The target was an antitoxin Xre/MbcA/ParS-like toxin-binding domain-containing protein from Pseudomonas.

Target sequence: MNKATETASPAHSPSTRFFDALALRKDPHACAALLRNQLDVSFYHDLALLVGMPIKELFSMLGVSPAVQRRWKKTQKLTISESDYAFHYALLIQDALGLFEGNRESTVEWLNRPTIALGNVTPASLLSTFVGIKLVESLIWRIENGVLG

Starting minibinder: MSLKEKTLKKMEEVLKRLKVSKEDQKELLKIIEAILDKGKVPKEPVLEFAEYFAIYITKKFRKIKREHGKASIEDMLKIFE

Co-folded model of the target and the binder:
Amino acid sequence: MNKATETASPAHSPSTRFFDALALRKDPHACAALLRNQLDVSFYHDLALLVGMPIKELFSMLGVSPAVQRRWKKTQKLTISESDYAFHYALLIQDALGLFEGNRESTVEWLNRPTIALGNVTPASLLSTFVGIKLVESLIWRIENGVLG
Amino acid sequence: MSLKEKTLKKMEEVLKRLKVSKEDQKELLKIIEAILDKGKVPKEPVLEFAEYFAIYITKKFRKIKREHGKASIEDMLKIFE
């Protein structure tokens, strides 16, 4: 028997299904098919585990309204457009975690910090539009490739 | 504190947040100082961009060390040639 006698919650990891979905980022046809079939709300529970925050805090950061949250609680299913955004949030957060070598605290702090490179708004505030998501993705790419200032 | 000293202090803070070992912190700060002395970073570093540079250099250092067993100052400086 190994050291696993402790009852402290080991980090609950996102599901294998969640990571299998994210791996489709390199297969546009499979990705499109996945999103047309709509994601379950469980995708957001997995995303919350990935970034290491309570799901209510994640919804607040992403600007998901209480009305939308109530609908999801009843239907357990995202619309196609909601699935498209959720998938892109997850890819962005995965990339941001990569920027900080998996340090969840630093990643969340950065997402919520006014950022000069983005015009003195927080990265999280730009995630309400696809254009904003692309701006943050571009910044992450620039940092990782040394294309600064 | 001079601008260079403020920049190095900020970069040291970033290395700690990236969980860089104490030994690697010493080596990375030497590399960073050598790069700054060659004048290839912004002359008036906004601390945000100092942070991004430290992230970038740390990732390159780890990659080279992973691939070659070590990341010499000479190898790291070649990135900027």

All structures here were computer-generated, and the effects on binding were predicted from them, not measured.

## Design 1: E48H+I55V

Our model estimated that E48H+I55V greatly diminished binding compared with the starting design. The binder's Glu48 had hydrogen-bonded to the backbone of target Ile116 and Ala117, while its Ile55 rested against the hydrophobic target residues Leu99, Phe100 and Ile143. A smaller valine may have covered that patch less well, but the variant could not be placed reliably on the target.

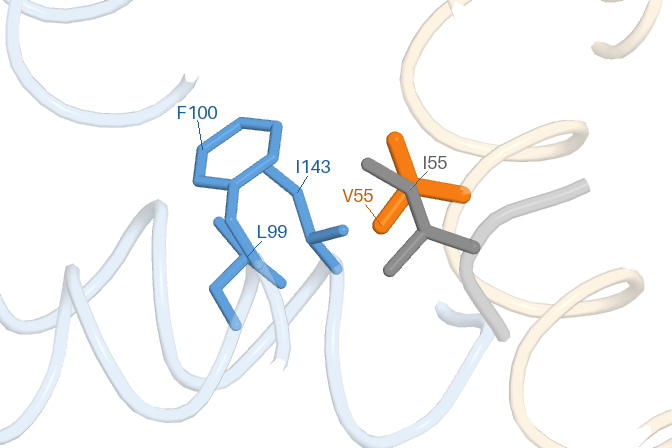
I55V beside target Leu99, Phe100 and Ile143, with the old side chain in gray, the new one in orange and target residues in blue. Each close-up shows one of several predicted models, with close polar atoms joined by dashes; the text follows the consensus of the predictions, so the two can differ.

## Design 2: E48I+K59Y

Against the target, E48I+K59Y made for a far worse predicted binder, with no dependable bound structure. Lys59, in the binder's fourth helix, had formed a salt bridge with target Glu101 and a hydrogen bond to the backbone of target Gly98. Tyrosine lacks lysine's charge and isoleucine cannot make Glu48's side-chain hydrogen bonds, so either swap could have hurt.

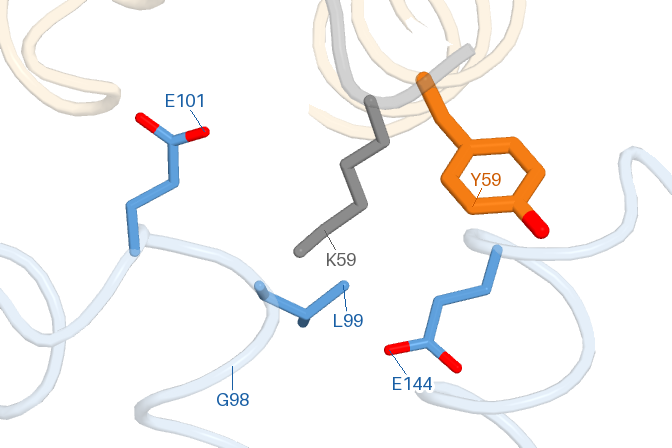
K59Y near target Gly98, Leu99, Glu101 and Glu144.

## Design 3: E48D

Next, E48D versus the starting design: the variant was predicted to bind much more weakly. Aspartate keeps glutamate's charge but is one carbon shorter, and perhaps could not reach from the binder's third helix to the target's Ile116 and Ala117. The modelled complex was too uncertain to confirm this.

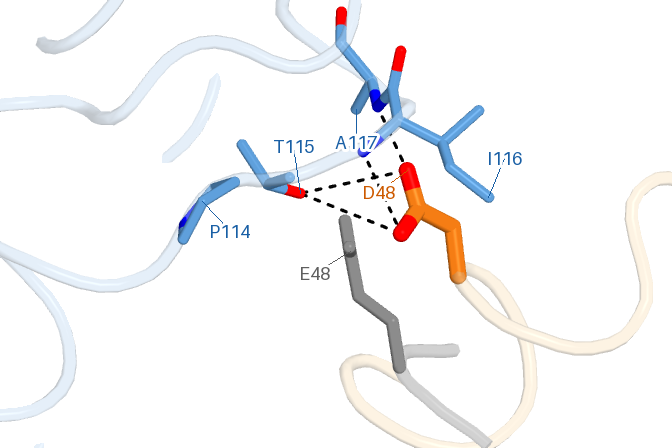
E48D beside the target loop from Pro114 to Ala117.

## Design 4: Y52L+Y56L+K59I

Our model estimated that Y52L+Y56L+K59I sharply reduced binding. The binder's Tyr52 had hydrogen-bonded to target Trp110, and its Tyr56 had lain along target Glu144, Asn145 and Gly146. The swaps stripped two aromatic rings and a positive charge from one helix, and no trustworthy structure emerged to suggest which loss mattered.

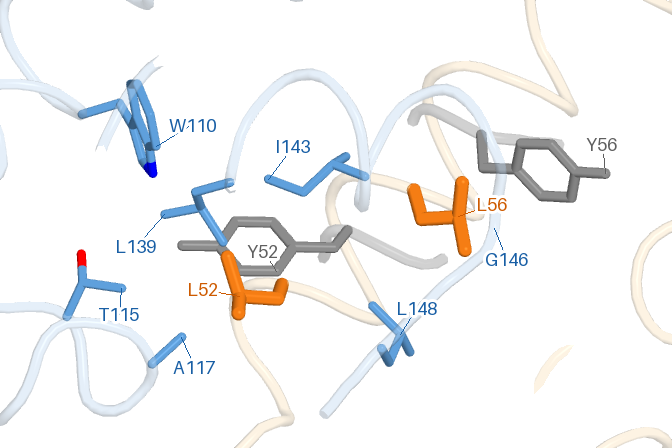
Y52L+Y56L among target residues including Trp110, Ile143, Gly146 and Leu148.

## Design 5: L18M+I55F

L18M+I55F made for a much poorer binder in the predictions. The binder's Leu18 and Ile55 had both touched target Phe100. Both replacements were still hydrophobic, so the trouble may have been shape, such as a ring too bulky for position 55, though the variant's placement was unresolved.

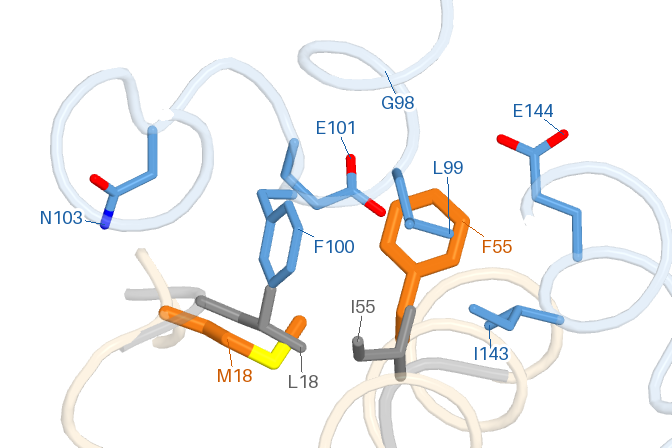
L18M+I55F laid onto the earlier design's pose, near target Leu99, Phe100 and Ile143.

## Design 6: R17L+P45K+R62H

So, R17L+P45K+R62H versus the starting design: the variant was predicted to bind tighter, and became the best design so far. Arg17, in the binder's first helix, had formed a salt bridge with target Glu109 but sat near the positive charge of target Arg113. Leucine nestled against Arg113 instead, plausibly relieving repulsion, and the binder's Lys19 gained salt bridges to target Glu105 and Glu109.

Elsewhere on the binder, Lys45 reached target Leu148, whereas proline had made no lasting contact, and His62 replaced a salt bridge to target Glu101 with a hydrogen bond. Glu48 lost most of its hold on the target loop. All three swaps were carried forward, and none could be credited alone.

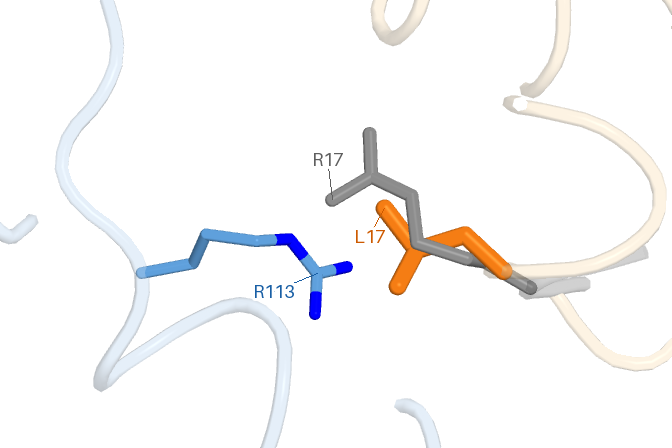
R17L beside target Arg113, with the old binder laid onto the new pose.

## Design 7: F49L

Our model estimated that F49L greatly weakened binding relative to the new best design. From a binder loop, Phe49 had spanned target Ile116, Ala117, Leu148 and Gly149. Leucine kept only the Leu148 contact, suggesting that it took a broad ring to bridge these two stretches of the target.

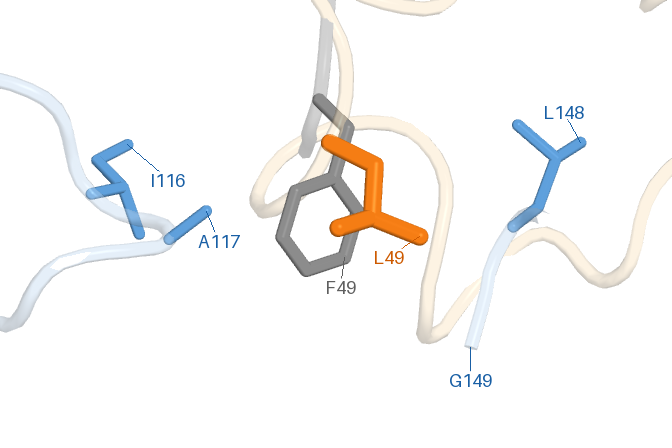
F49L with target Ile116, Ala117, Leu148 and Gly149.

## Design 8: L17V+E48L+E51D

Against the target, L17V+E48L+E51D made for a far worse predicted binder. Shortening the binder's Glu51 to aspartate broke its salt bridge with target Arg113, and Val17 left that arginine for target Glu109. Leu48 gained contact with target Ile116, but the looser fit around Arg113 may have mattered more.

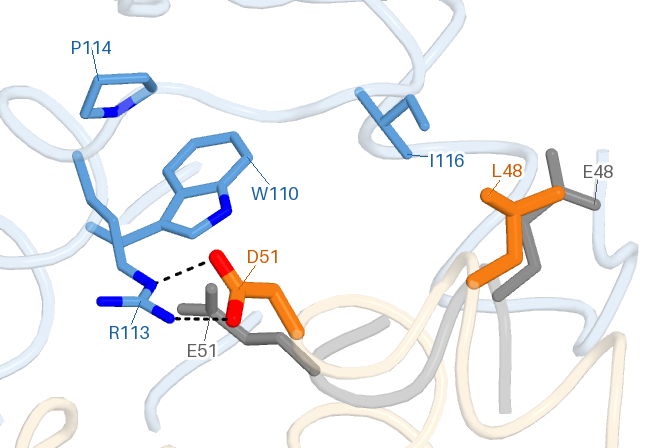
E48L+E51D near target Trp110, Arg113, Pro114 and Ile116.

## Design 9: V46L

V46L versus the best design so far: the variant was expected to bind more weakly. Val46, in the binder's third helix, had only grazed target Leu148, and leucine made no consistent contact. The contacts did not explain the decline.

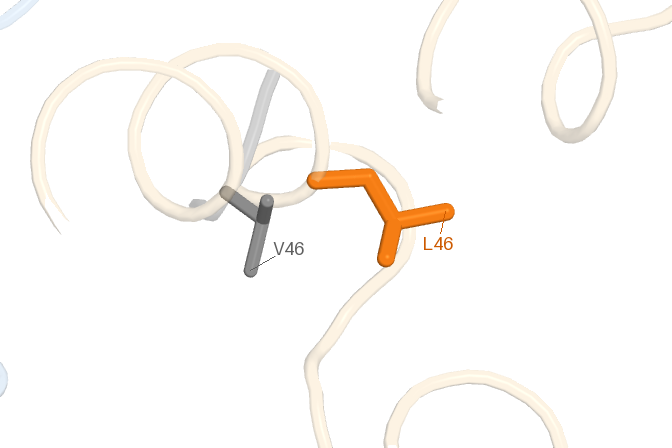
V46L with the old binder laid onto the new pose and no target residue close enough to draw.

## Design 10: E48L

Our model estimated that E48L alone diminished binding. Leucine settled against target Ile116 and Ala117, but the binder's neighboring Phe49 lost target Ala117 and Gly149, and its Leu17 slipped off target Arg113. The new hydrophobic contact seemed to come at the expense of more useful ones.

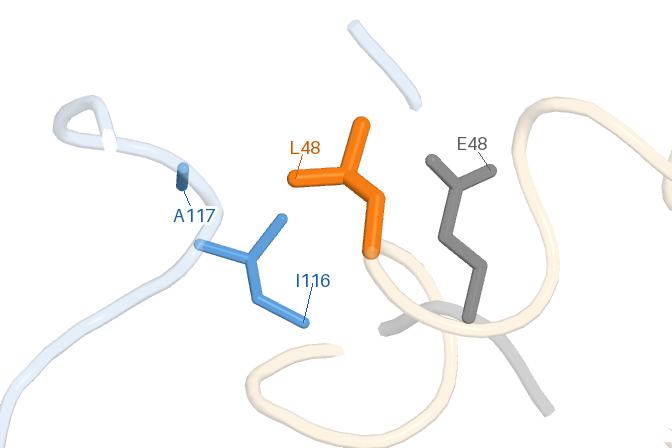
E48L beside target Ile116 and Ala117.

## Design 11: L18F+K45R+K59R

L18F+K45R+K59R made for a worse binder in the model. The binder's Phe18 met target Phe100, but its Arg45 only brushed target Leu148. Its Arg59 bonded to the target backbone yet lacked the salt bridge that Lys59 by then made with target Glu144. Keeping the charges apparently did not preserve the fit.

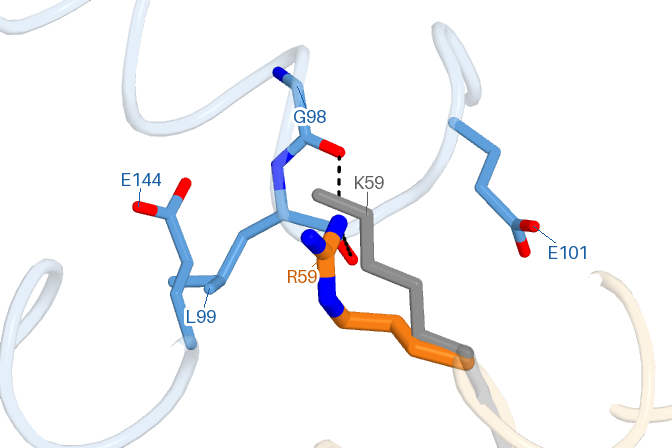
K59R near target Gly98, Leu99, Glu101 and Glu144.

## Design 12: K45Y+Y56R+K59M

Set against the best design so far, K45Y+Y56R+K59M was predicted to bind far more weakly. It removed the binder's Tyr56 ring from target residues Ile143 through Gly146, along with Lys59's charge beside two target glutamates. Both were plausible costs, but without a reliable complex the new contacts remained unknown.

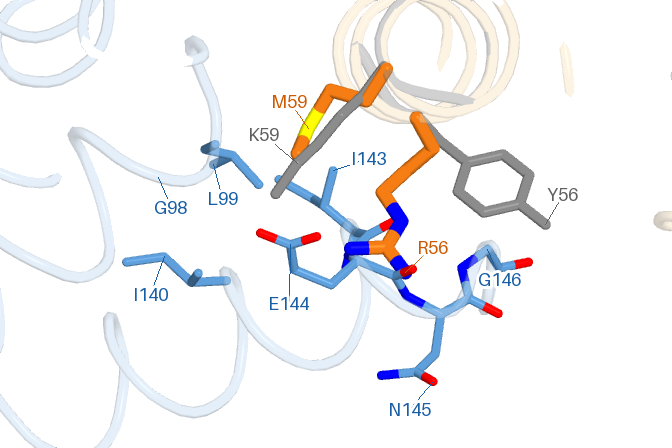
Y56R+K59M laid onto the earlier design's pose, near target Gly98, Leu99 and Ile143 through Gly146.

## Design 13: E51W+K59L+H62N

Our model estimated that E51W+K59L+H62N cut binding severely. The binder's Asn62 preserved the hydrogen bond to target Glu101, and its Trp51 and Leu59 still touched the target. However, the salt bridges to target Arg113 and Glu144 were gone, suggesting that packing was a poor substitute for paired charges.

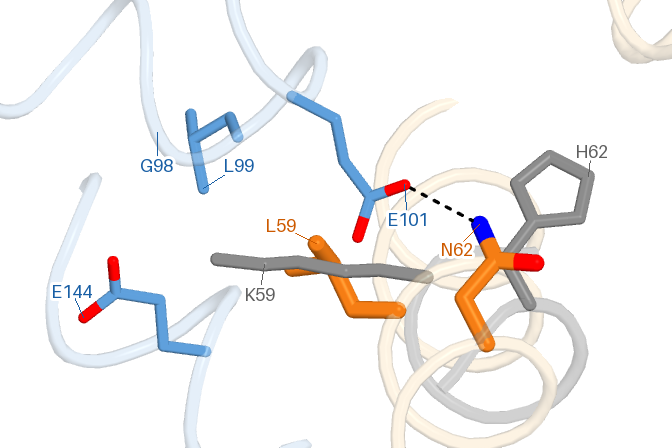
K59L+H62N with target Gly98, Leu99, Glu101 and Glu144.

## Design 14: F49Y+H68K

Against the target, F49Y+H68K made for a better predicted binder, and both swaps joined the best design so far. The binder's Tyr49 kept an aromatic ring across target Ile116, Ala117, Leu148 and Gly149, while its position 68 made no persistent contact before or after. These contacts revealed neither the reason for the gain nor the swap responsible.

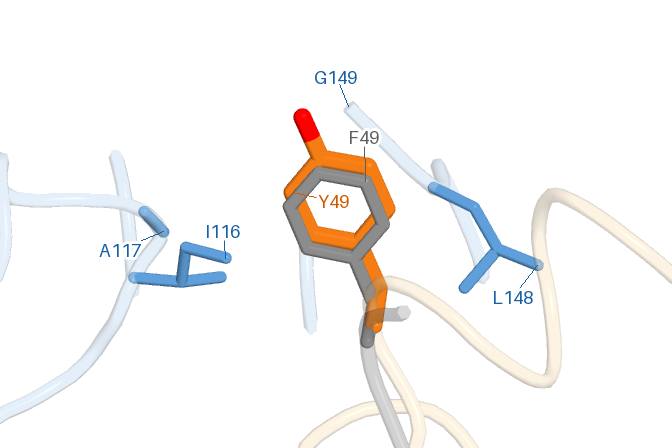
F49Y with target Ile116, Ala117, Leu148 and Gly149.

## Design 15: E48G+E51Q+Y52F

So, E48G+E51Q+Y52F versus that updated design: the variant's computed binding was much weaker. The binder's Phe52 touched a broad target surface, including Leu139, Ile143 and Leu148, but its neutral Gln51 lost the salt bridge to target Arg113. That loss was a likely contributor, and a flexible glycine may also have loosened the binder's third helix.

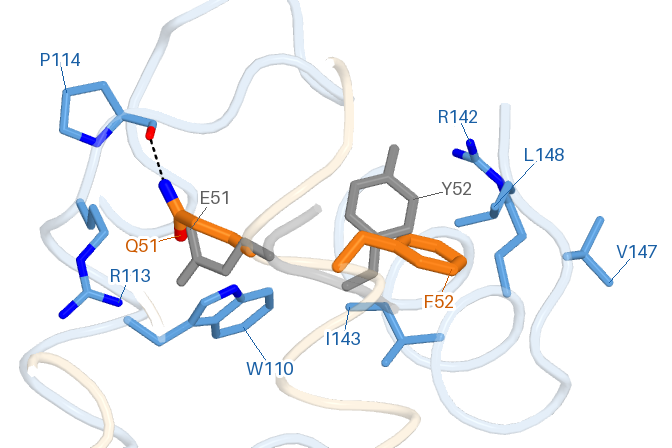
E51Q+Y52F among target residues including Trp110, Arg113, Ile143 and Leu148.

## Design 16: K19R+Y56F

Our model estimated that K19R+Y56F reduced binding. The binder's Arg19 retained the salt bridges to target Glu105 and Glu109, and its Phe56 covered much the same surface as tyrosine, adding target Ile143. Nothing in these contacts accounted for the drop.

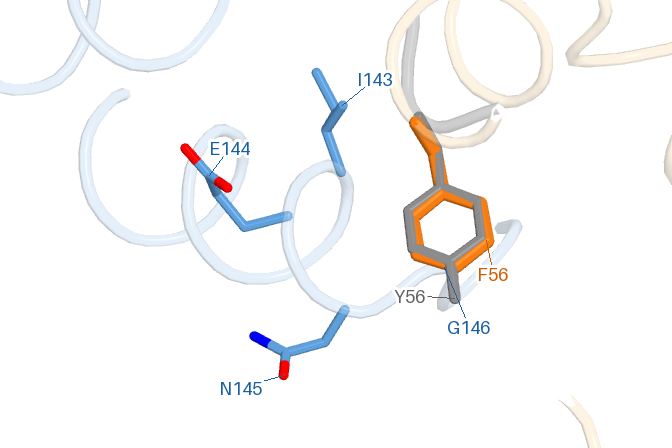
Y56F beside target Ile143, Glu144, Asn145 and Gly146.

## Design 17: Y52D

Y52D made for a better predicted binder and was carried forward. By this stage the binder's Tyr52 no longer hydrogen-bonded to target Trp110, and lay against target Ala117, Leu139 and Ile143. Aspartate kept only Ile143 and formed no salt bridge, so the contacts left the improvement unexplained.

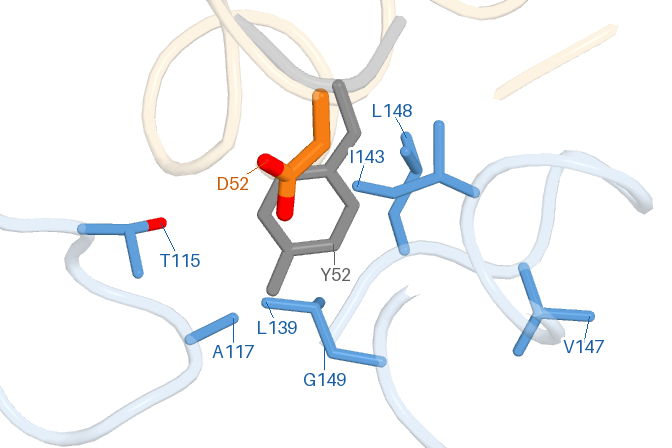
Y52D among target residues including Ala117, Leu139, Ile143 and Leu148.

## Design 18: H62R

H62R versus the best design so far: the two were predicted to bind about equally, so histidine stayed. Restoring the binder's original arginine traded a hydrogen bond with target Glu101 for a salt bridge. Either polar partner seemed to suit that glutamate.

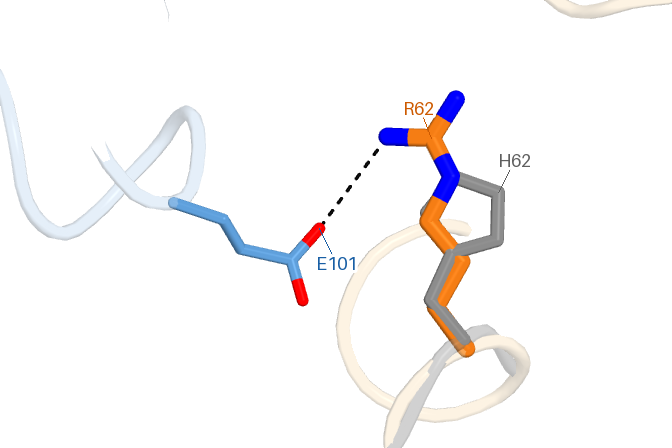
H62R beside target Glu101.

## What the predictions favor

The best design overall carried R17L+P45K+F49Y+Y52D+R62H+H68K. It was predicted to bind far better than the start, with a confidently modelled interface.

Its sequence: MSLKEKTLKKMEEVLKLLKVSKEDQKELLKIIEAILDKGKVPKEKVLEYAEDFAIYITKKFHKIKREKGKASIEDMLKIFE

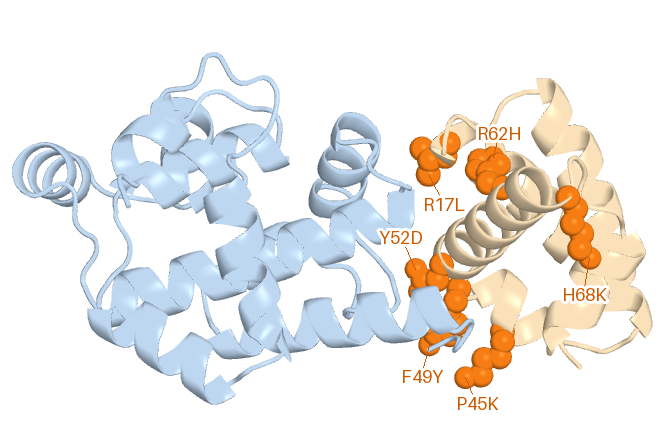
The whole final complex, with the target in pale blue, the binder in pale orange and side chains that differ from the start as orange spheres.

For packing, the predictions favor an aromatic ring at binder position 49, bridging the target's Ile116 and Ala117 to its Leu148 and Gly149. The best design also kept Ile55 on target Leu99, Phe100 and Ile143, Tyr56 along target Ile143 through Gly146, and Lys45 and Phe53 against target Leu148. Ile55 and Tyr56 were only changed alongside other residues, so the case for each is less direct.

Around that core, the predictions favor complementary charges: binder Glu51 for target Arg113, binder Lys59 for target Glu144 and the Gly98 backbone, and binder Lys19 for target Glu105 and Glu109. Every design that replaced Glu51 or Lys59 fared worse, though always with other swaps present. On the binder, an uncharged leucine appears to suit position 17, histidine or arginine serves at 62, and aspartate is preferred to tyrosine at 52, at least with the other retained swaps in place.

The predictions argue against trading the ring at binder position 49 for leucine, giving up the salt bridges from 51 and 59, or putting leucine at 46 or 48. They also discourage assuming that a similar side chain is a safe one: even E48D, which removed a single carbon, greatly weakened the starting design's predicted binding.